# Side-chain edits in a minibinder against a UspA domain-containing protein

Target, a bacterial UspA domain-containing protein: MRKFMVVLDNSTECLNAMRFAAMRAQNTGARVEILAVIPPEEFNHWIGVGEIMREEARKRIEAHYEVFAKWMREKHGVDPELVIREGEIVPEILSQIRDDAEVDILVLGAATDRKGPGPLVTQLSKSSGSLDVPIVIVPGSLSKEQLEALS

Starting minibinder: DDDDDDRDDRLAARIVDFARDGEGRIVNIVAGRILLIGVDRDGDRARLRVAILDADGNLLDEIREDIDFADLRAALRRAFRRARRIRR

The two are predicted to dock like this:
């Protein structure tokens, strides 16, 4: 079964990536997988503090995910999966693509609308000689109507 | 490598599917190269543009082809093979 993977963050371009993935999944019968990555805590050497902070990060992610999931279910009839990983963003994206063979496409929002492929694509290229899935980059400036036309 | 050929073919097939359906900008990563791929479809014709970049974003090569859409998959595979053969 085909999945679009979208990376959850706090950016406005993340919203366009989510909208694109949901509309595309609806149109093709595919599913959506939302990946969130909790970065390492610099002070996690203190027993108990790191665990509390990870649990708080997880709760914030779950709340954020539920906003998107409710919207995707109501507007597009898509029930997305949530995957939470801990670590550095690029290694964890690569690991999730490797570990979930159903992920067929990585969907990213443009960090800027200017030049080049963006910092995440650059980091992915440096960290992996080849990526087994294509990346679709959704410009962050597209309106809701424009995203519907592209789907 | 035979694994590279299989990977290239699967990636090409995915990109053809996107081009048929009118998708956003497509990026592939092949042998540490970033490929920016644009397909303009006009009926049974396709104009393929591929910019091959190094990992820092410097342009290494550019491919432009005006072909039958039915040949797009093979053209993409050639572009992927070309990206693998560029010396750093």
């Amino acid at each position: 079964m085909r999945k679009f993977m979208v990376v959850l963050d706090n950016s406005t371009e993340c919203l366009n990536a989510m909208r694109f993935a949901a509309m595309r999944a609806q149109n093709t019968g595919a599913r959506v997988e939302i990946l969130a990555v909790i970065p390492p805590e610099e002070f996690n050497h203190w027993i108990g503090v790191g665990e509390i902070m990870r649990e708080e990060a997880r709760k914030r992610i779950e709340a954020h995910y539920e906003v998107f999931a409710k919207w995707m279910r109501e507007k597009h009839g898509v029930d997305p999966e949530l995957v939470i990983r801990e670590g550095e963003i690029v290694p964890e994206i690569l690991s999730q693509i490797r570990d979930d063979a159903e992920v067929d496409i990585l969907v990213l929002g443009a960090a800027t609308d200017r030049k080049g492929p963006g910092p995440l694509v650059t980091q992915l290229s440096k960290s992996s000689g080849s990526l087994d899935v294509p990346i679709v980059i959704v410009p962050g400036s597209l309106s809701k109507e424009q995203l519907e036309a592209l789907s | 490598d035979d694994d590279d050929d299989d990977r290239d073919d699967r990636l090409a097939a995915r990109i053809v599917d996107f081009a048929r359906d009118g998708e956003g900008r497509i990026v592939n990563i092949v042998a540490g190269r970033i490929l920016l791929i644009g397909v303009d479809r006009d009926g049974d014709r396709a104009r393929l543009r591929v910019a091959i970049l190094d990992a820092d974003g410097n342009l290494l090569d550019e491919i432009r082809e005006d072909i039958d859409f039915a040949d797009l998959r093979a053209a993409l595979r050639r572009a992927f093979r070309r990206a693998r053969r560029i010396r750093r």

All structures and binding outcomes described here were computed, and none was measured.

## N28→E

The first edit considered was N28→E, and predicted binding worsened greatly. In the binder's first strand, N28 had only grazed target P134, and glutamate added little beyond glancing contact with L131 and V133. It may have been unfavorable to bring a negative charge to the loop carrying target D132. The starting design remained the template, meaning the best design so far, on which each variant was built.

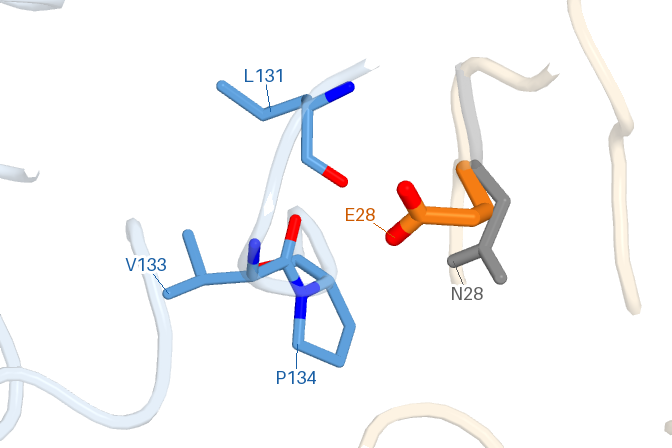
N28→E beside target L131, V133 and P134, with the old side chain in gray, the new one in orange and target residues in blue. Each close-up shows one of several predicted models, with close polar atoms joined by dashes; the text goes by what most predictions agree on, which may be fewer bonds.

## R25→Q

The R25→Q variant showed neither gain nor loss in predicted binding and was not retained. Like arginine, glutamine at this binder loop position lay against target I137 and shared a backbone hydrogen bond with it. The positive charge therefore appeared dispensable.

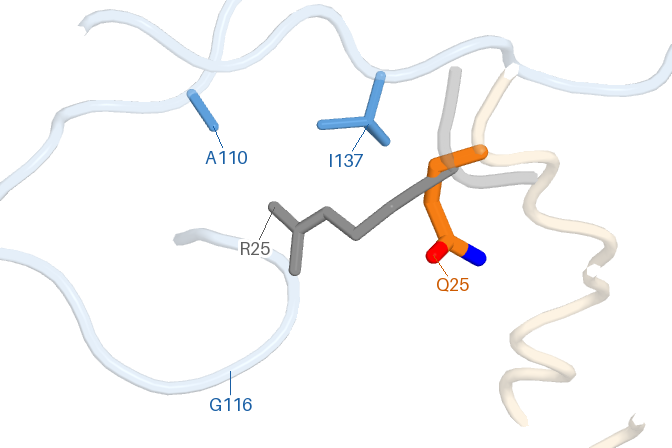
R25→Q with target A110, G116 and I137.

## R7→L and I29→M

The model estimated that R7→L with I29→M sharply diminished binding, and both were discarded. Leucine in the binder's first helix gave up the salt bridge from R7 to target D132. In the first strand, methionine kept the contacts of I29 with target L124, S125, S130 and L131 and reached V121, but lost the backbone hydrogen bond to L131. Either loss could have been responsible.

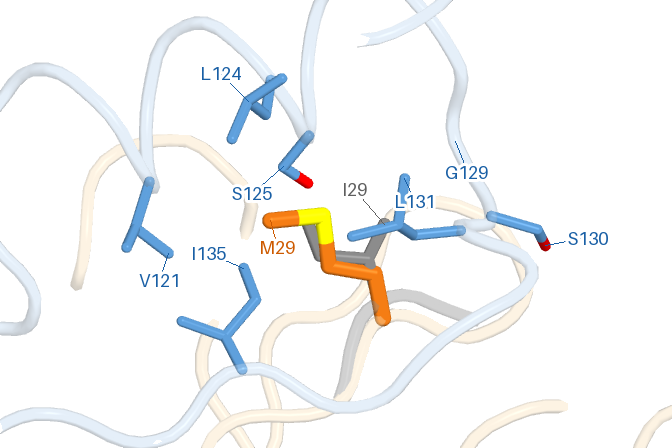
I29→M among target V121, L124, S125, L131 and their neighbors.

## G22→A and I29→D

With G22→A and I29→D, engagement with the target was predicted to fade severely, and the pair was rejected. No reliable bound arrangement emerged. Binder loop residue G22 had scarcely reached target L150, whereas I29 had rested against L124 and L131. A carboxylate would plausibly be costly among those leucines, although alanine might also have strained the loop.

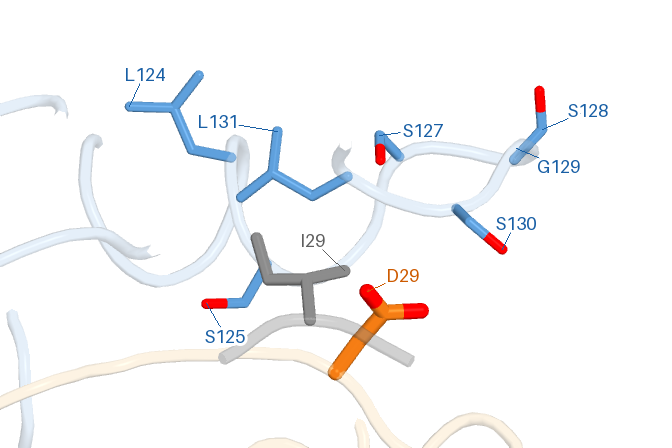
I29→D near target L124, S125, S130 and L131.

## E23→Y and I29→A

For E23→Y combined with I29→A, predicted binding fell steeply, leaving the template unchanged. Tyrosine in the binder loop settled against target L150, which E23 had only brushed. Alanine preserved the backbone hydrogen bond to target L131 but no longer reached L124 or S130. This suggested that side-chain bulk mattered at position 29, though the tyrosine's effect could not be separated.

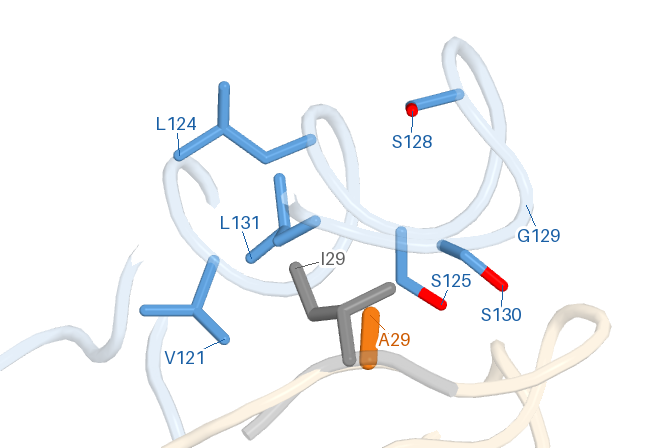
I29→A near target V121, L124, S125 and L131.

## D56→T

The D56→T variant was predicted to bind about as well as the template and was not adopted. Threonine in this binder loop lost the salt bridge to target K126 and found no lasting replacement. Elsewhere, binder D21, E23 and L36 gained contacts with target T28, R24 and Q146, respectively. The bridge was either of modest value or offset by these gains.

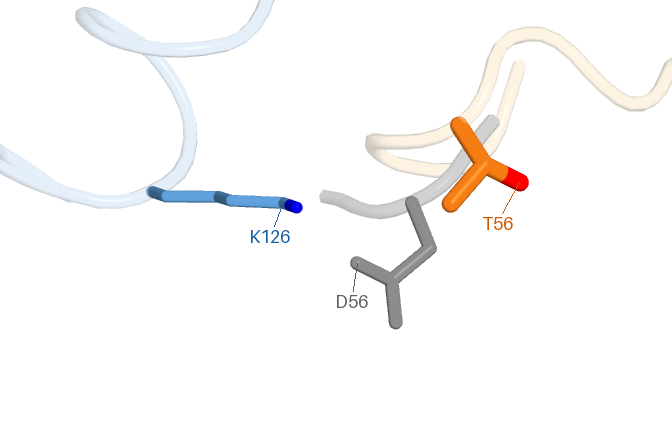
D56→T opposite target K126.

## F18→A

By the model's estimate, F18→A diminished binding, so phenylalanine stayed. From the binder's first helix, its ring had covered I105 and V136 in the target's strands, whereas alanine only skimmed R24 and I105. The backbone hydrogen bond between binder R25 and target I137 also disappeared. The ring probably filled a hydrophobic patch and helped seat the following loop.

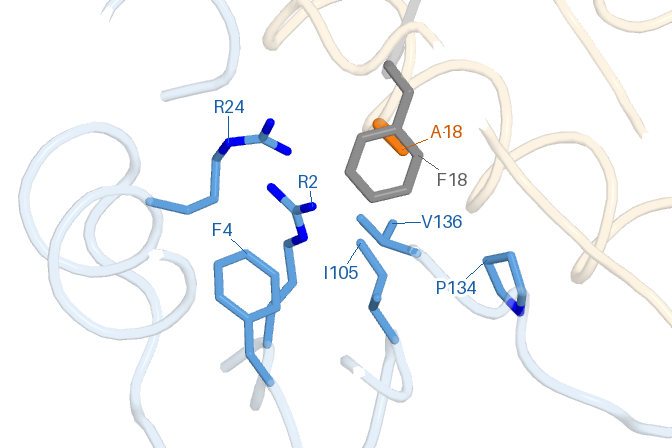
F18→A with target R24, I105, V136 and surrounding residues.

## R14→Y

The R14→Y variant's predicted engagement weakened drastically, and it was set aside. Arginine in the binder's first helix had lain along target D104 and P134, forming a salt bridge with D104. The variant yielded no dependable complex, so its contacts were unknown. Loss of charge pairing and the bulk of a rigid ring were both plausible causes.

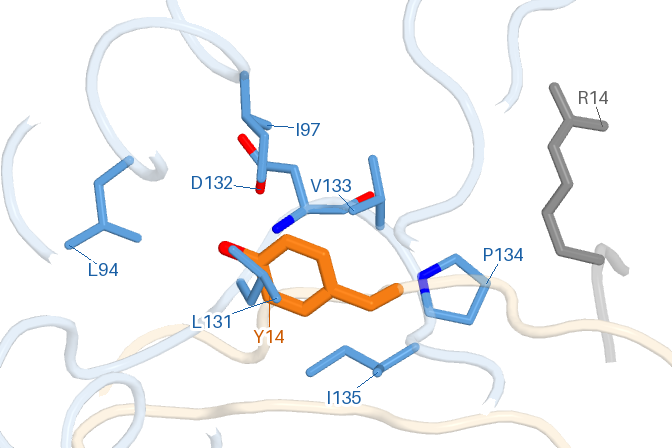
R14→Y laid onto the template's pose, near target D132, V133 and P134.

## R25→L and N28→Q

The next variant combined R25→L with N28→Q, and predicted binding improved. Leucine maintained both the packing and the backbone hydrogen bond with target I137, a suitable partner for a nonpolar side chain. Glutamine, longer than asparagine, formed hydrogen bonds to the target backbone at L131 and V133. Its amide can donate such bonds, unlike the similarly sized glutamate tried earlier, which offered a possible explanation. Neither edit was tested alone, and both entered the template.

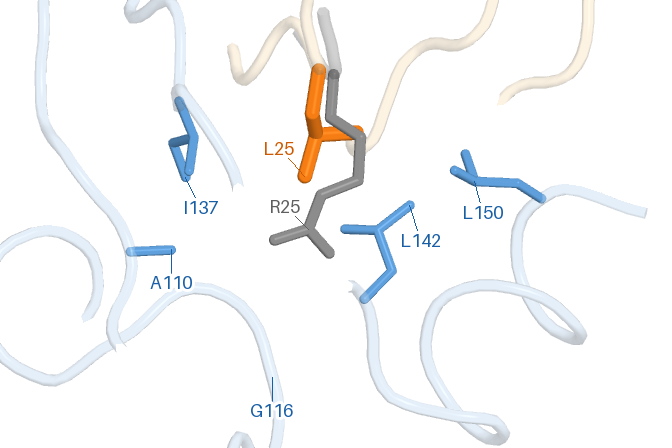
R25→L with target I137, A110, G116, L142 and L150.

## R7→H and I34→F

The variant bearing R7→H and I34→F was predicted to bind far more weakly and was dropped. Histidine reduced the salt bridge with target D132 to a hydrogen bond. In the binder's second strand, phenylalanine retained the contacts of I34 with target P117, V121 and S125 and added T122, while binder Q28 lost its bond to target V133. Weaker charge pairing or crowding by the ring may have outweighed the added contact.

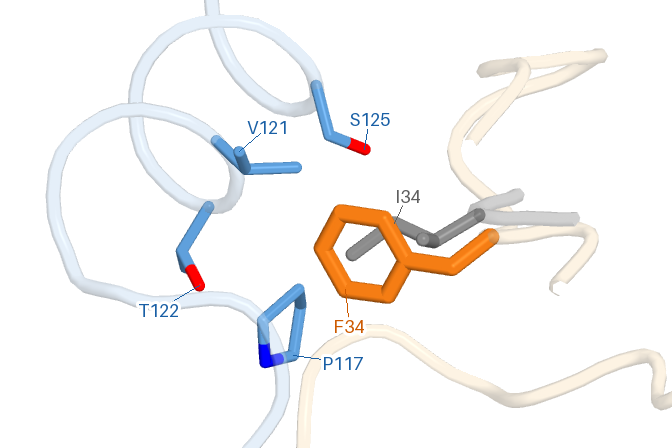
I34→F against target P117, V121, T122 and S125.

## R14→K

The model estimated that R14→K strengthened binding, and the edit was carried forward. Lysine kept the salt bridge to target D104 and the packing against D104 and P134. However, it gave up a hydrogen bond to the backbone of D132 and lay near the like charge of target R2, and binder L11 lost contact with P134. Meanwhile, binder D17 came to rest against target M1 and bonded to its backbone. The smaller cation may have let the helix settle differently, but the local contacts alone did not explain the gain.

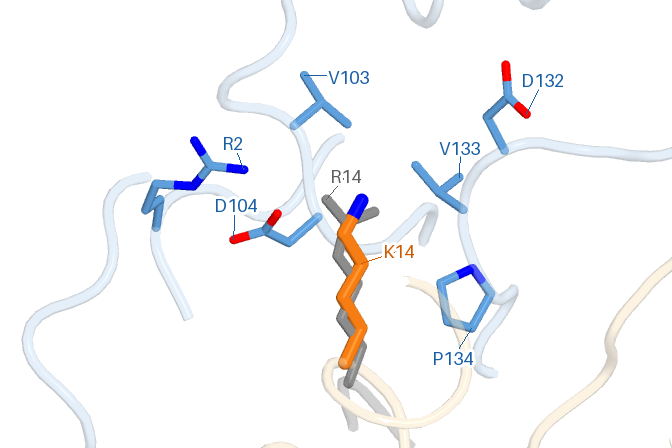
R14→K near target R2, D104, D132 and P134.

## I15→L and I29→L

With I15→L and I29→L, predicted engagement declined markedly, and the isoleucines were kept. L15 in the first helix still touched target P134, and L29 preserved its predecessor's contacts while adding S130. Yet binder E23, Q28 and G32 lost hydrogen bonds to target R24, V133 and S125, respectively. Moving a side-chain branch at either site may have shifted the fit; β-branched isoleucine also generally suits a strand better than leucine does.

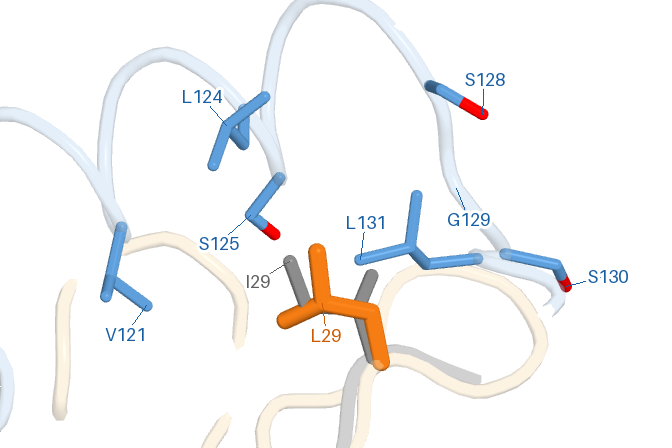
I29→L among target L124, S125, S130 and L131.

## R7→K and F18→M

When R7→K was paired with F18→M, predicted binding worsened, and neither was retained. Although positively charged, lysine did not sustain the salt bridge to target D132. Methionine still met target I105 and V136 and reached M1, but lacked the contacts that F18 made with F20 and R24 in this template. Binder D17 lost its bond to target M1, and D21 its contact with T28. Shorter reach at position 7 or the missing ring at 18 could have accounted for the decline.

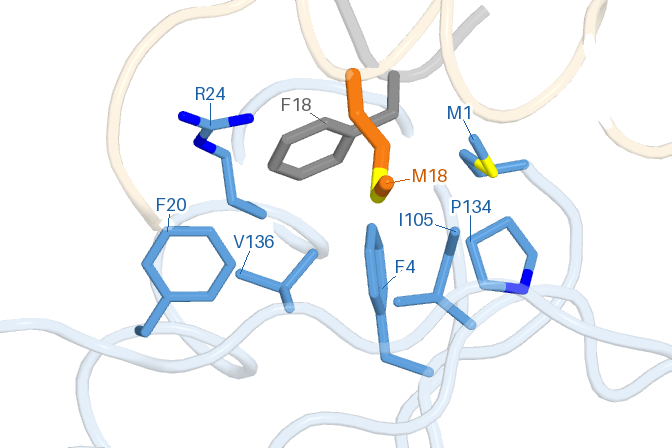
F18→M with target M1, F20, R24, I105 and V136.

## F18→H

The F18→H variant was expected to bind less well and was also passed over. Histidine touched target F4 and I105 and hydrogen-bonded to R24 and D104, but left F20 and V136. Binder K14 lost its salt bridge to target D104, while D17 exchanged its bond to M1 for a salt bridge with R2. As with alanine and methionine, the result suggested that this site favored a large nonpolar ring.

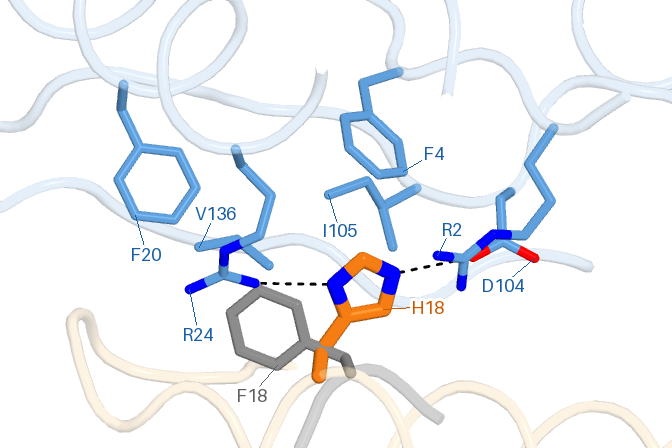
F18→H with target F4, R24, D104, I105 and neighboring residues.

## D17→L

The model estimated that D17→L greatly diminished binding, and aspartate was preserved. From the binder's first helix, D17 had contacted target M1 and hydrogen-bonded to its backbone, a bond that a leucine side chain cannot make. No trustworthy complex was obtained, so the importance of this polar contact remained an inference.

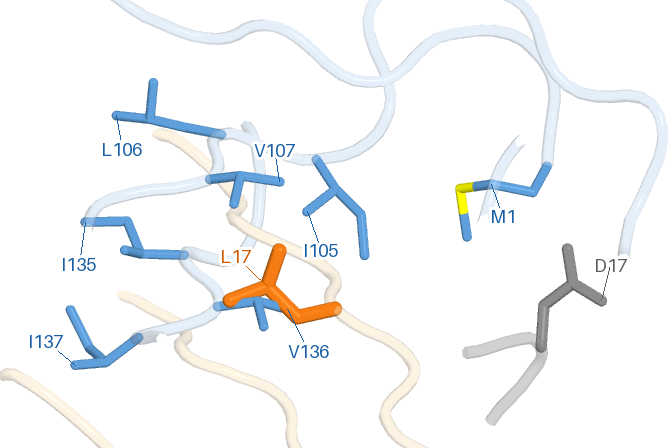
D17→L laid onto the template's pose, near target M1, I105 and V136.

## D21→N

The D21→N variant's predicted engagement remained steady, and the template stood. At this position in the binder's first helix, both residues leaned on target T28. Their similar shapes apparently mattered more than their difference in charge.

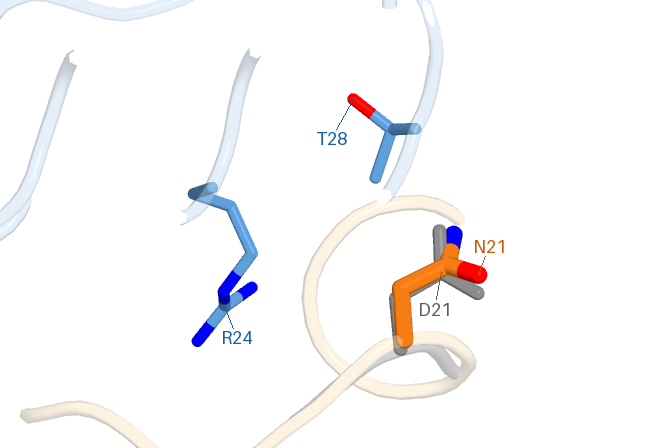
D21→N beside target R24 and T28.

## K14→Y and Q28→I

For K14→Y together with Q28→I, predicted binding deteriorated substantially, and both were rejected. Tyrosine stayed against target D104 and P134 but offered D104 a hydrogen bond in place of a salt bridge. Isoleucine met P134 but could not reproduce glutamine's bonds to the target backbone. Binder I15 and D17 also lost their respective contacts with target P134 and M1. The earlier R14→Y result made tyrosine a likely contributor, without excluding a cost from isoleucine.

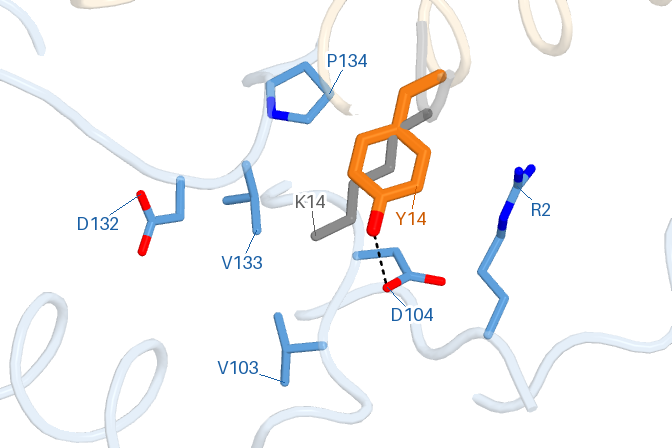
K14→Y near target R2, D104, D132 and P134.

## The final design and the target's preferences

The best design carried R14→K, R25→L and N28→Q. It was predicted to bind far better than the starting design, and its interface was modelled with confidence.

Final minibinder: DDDDDDRDDRLAAKIVDFARDGEGLIVQIVAGRILLIGVDRDGDRARLRVAILDADGNLLDEIREDIDFADLRAALRRAFRRARRIRR

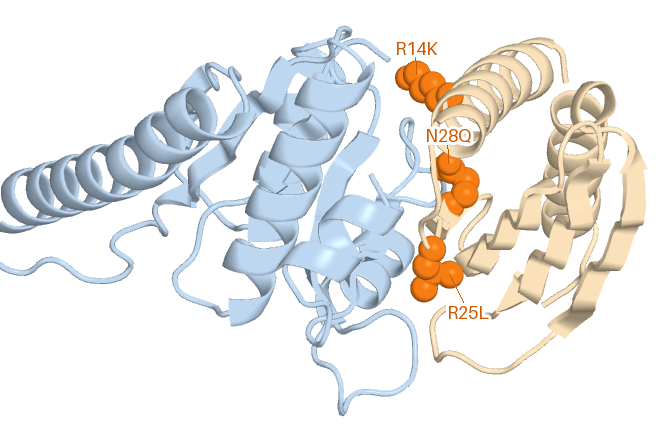
The final complex, with the target in pale blue, the binder in pale orange and side chains that differ from the start as orange spheres.

The predictions favored a binder that paired its backbone with the target's, through binder L25, V27, I29, A31 and G32 opposite the stretch from G129 to I137. Along this edge, the preferred side chains were leucine at 25, against target I137, and a neutral, hydrogen-bonding glutamine at 28, although these were supported only jointly. Isoleucine was favored at 29, against target L124 and L131, and at 34, against P117 and V121. Every variant replacing either fared much worse, but each also carried another edit.

In the binder's first helix, the predictions favored phenylalanine at 18 over target I105 and V136, lysine at 14 beside D104, and aspartate at 17 beside M1. Arginine at 7 was the only residue tried there that formed a salt bridge with target D132, though its replacements were never tested alone. Removing the charge at binder position 21, 25 or 56 made little predicted difference.

The predictions argued against glutamate at 28, tyrosine at 14, leucine at 17 and smaller or more polar residues at 18. They also gave reason to distrust added contacts or seemingly conservative exchanges when these came at the expense of existing hydrogen bonds and salt bridges.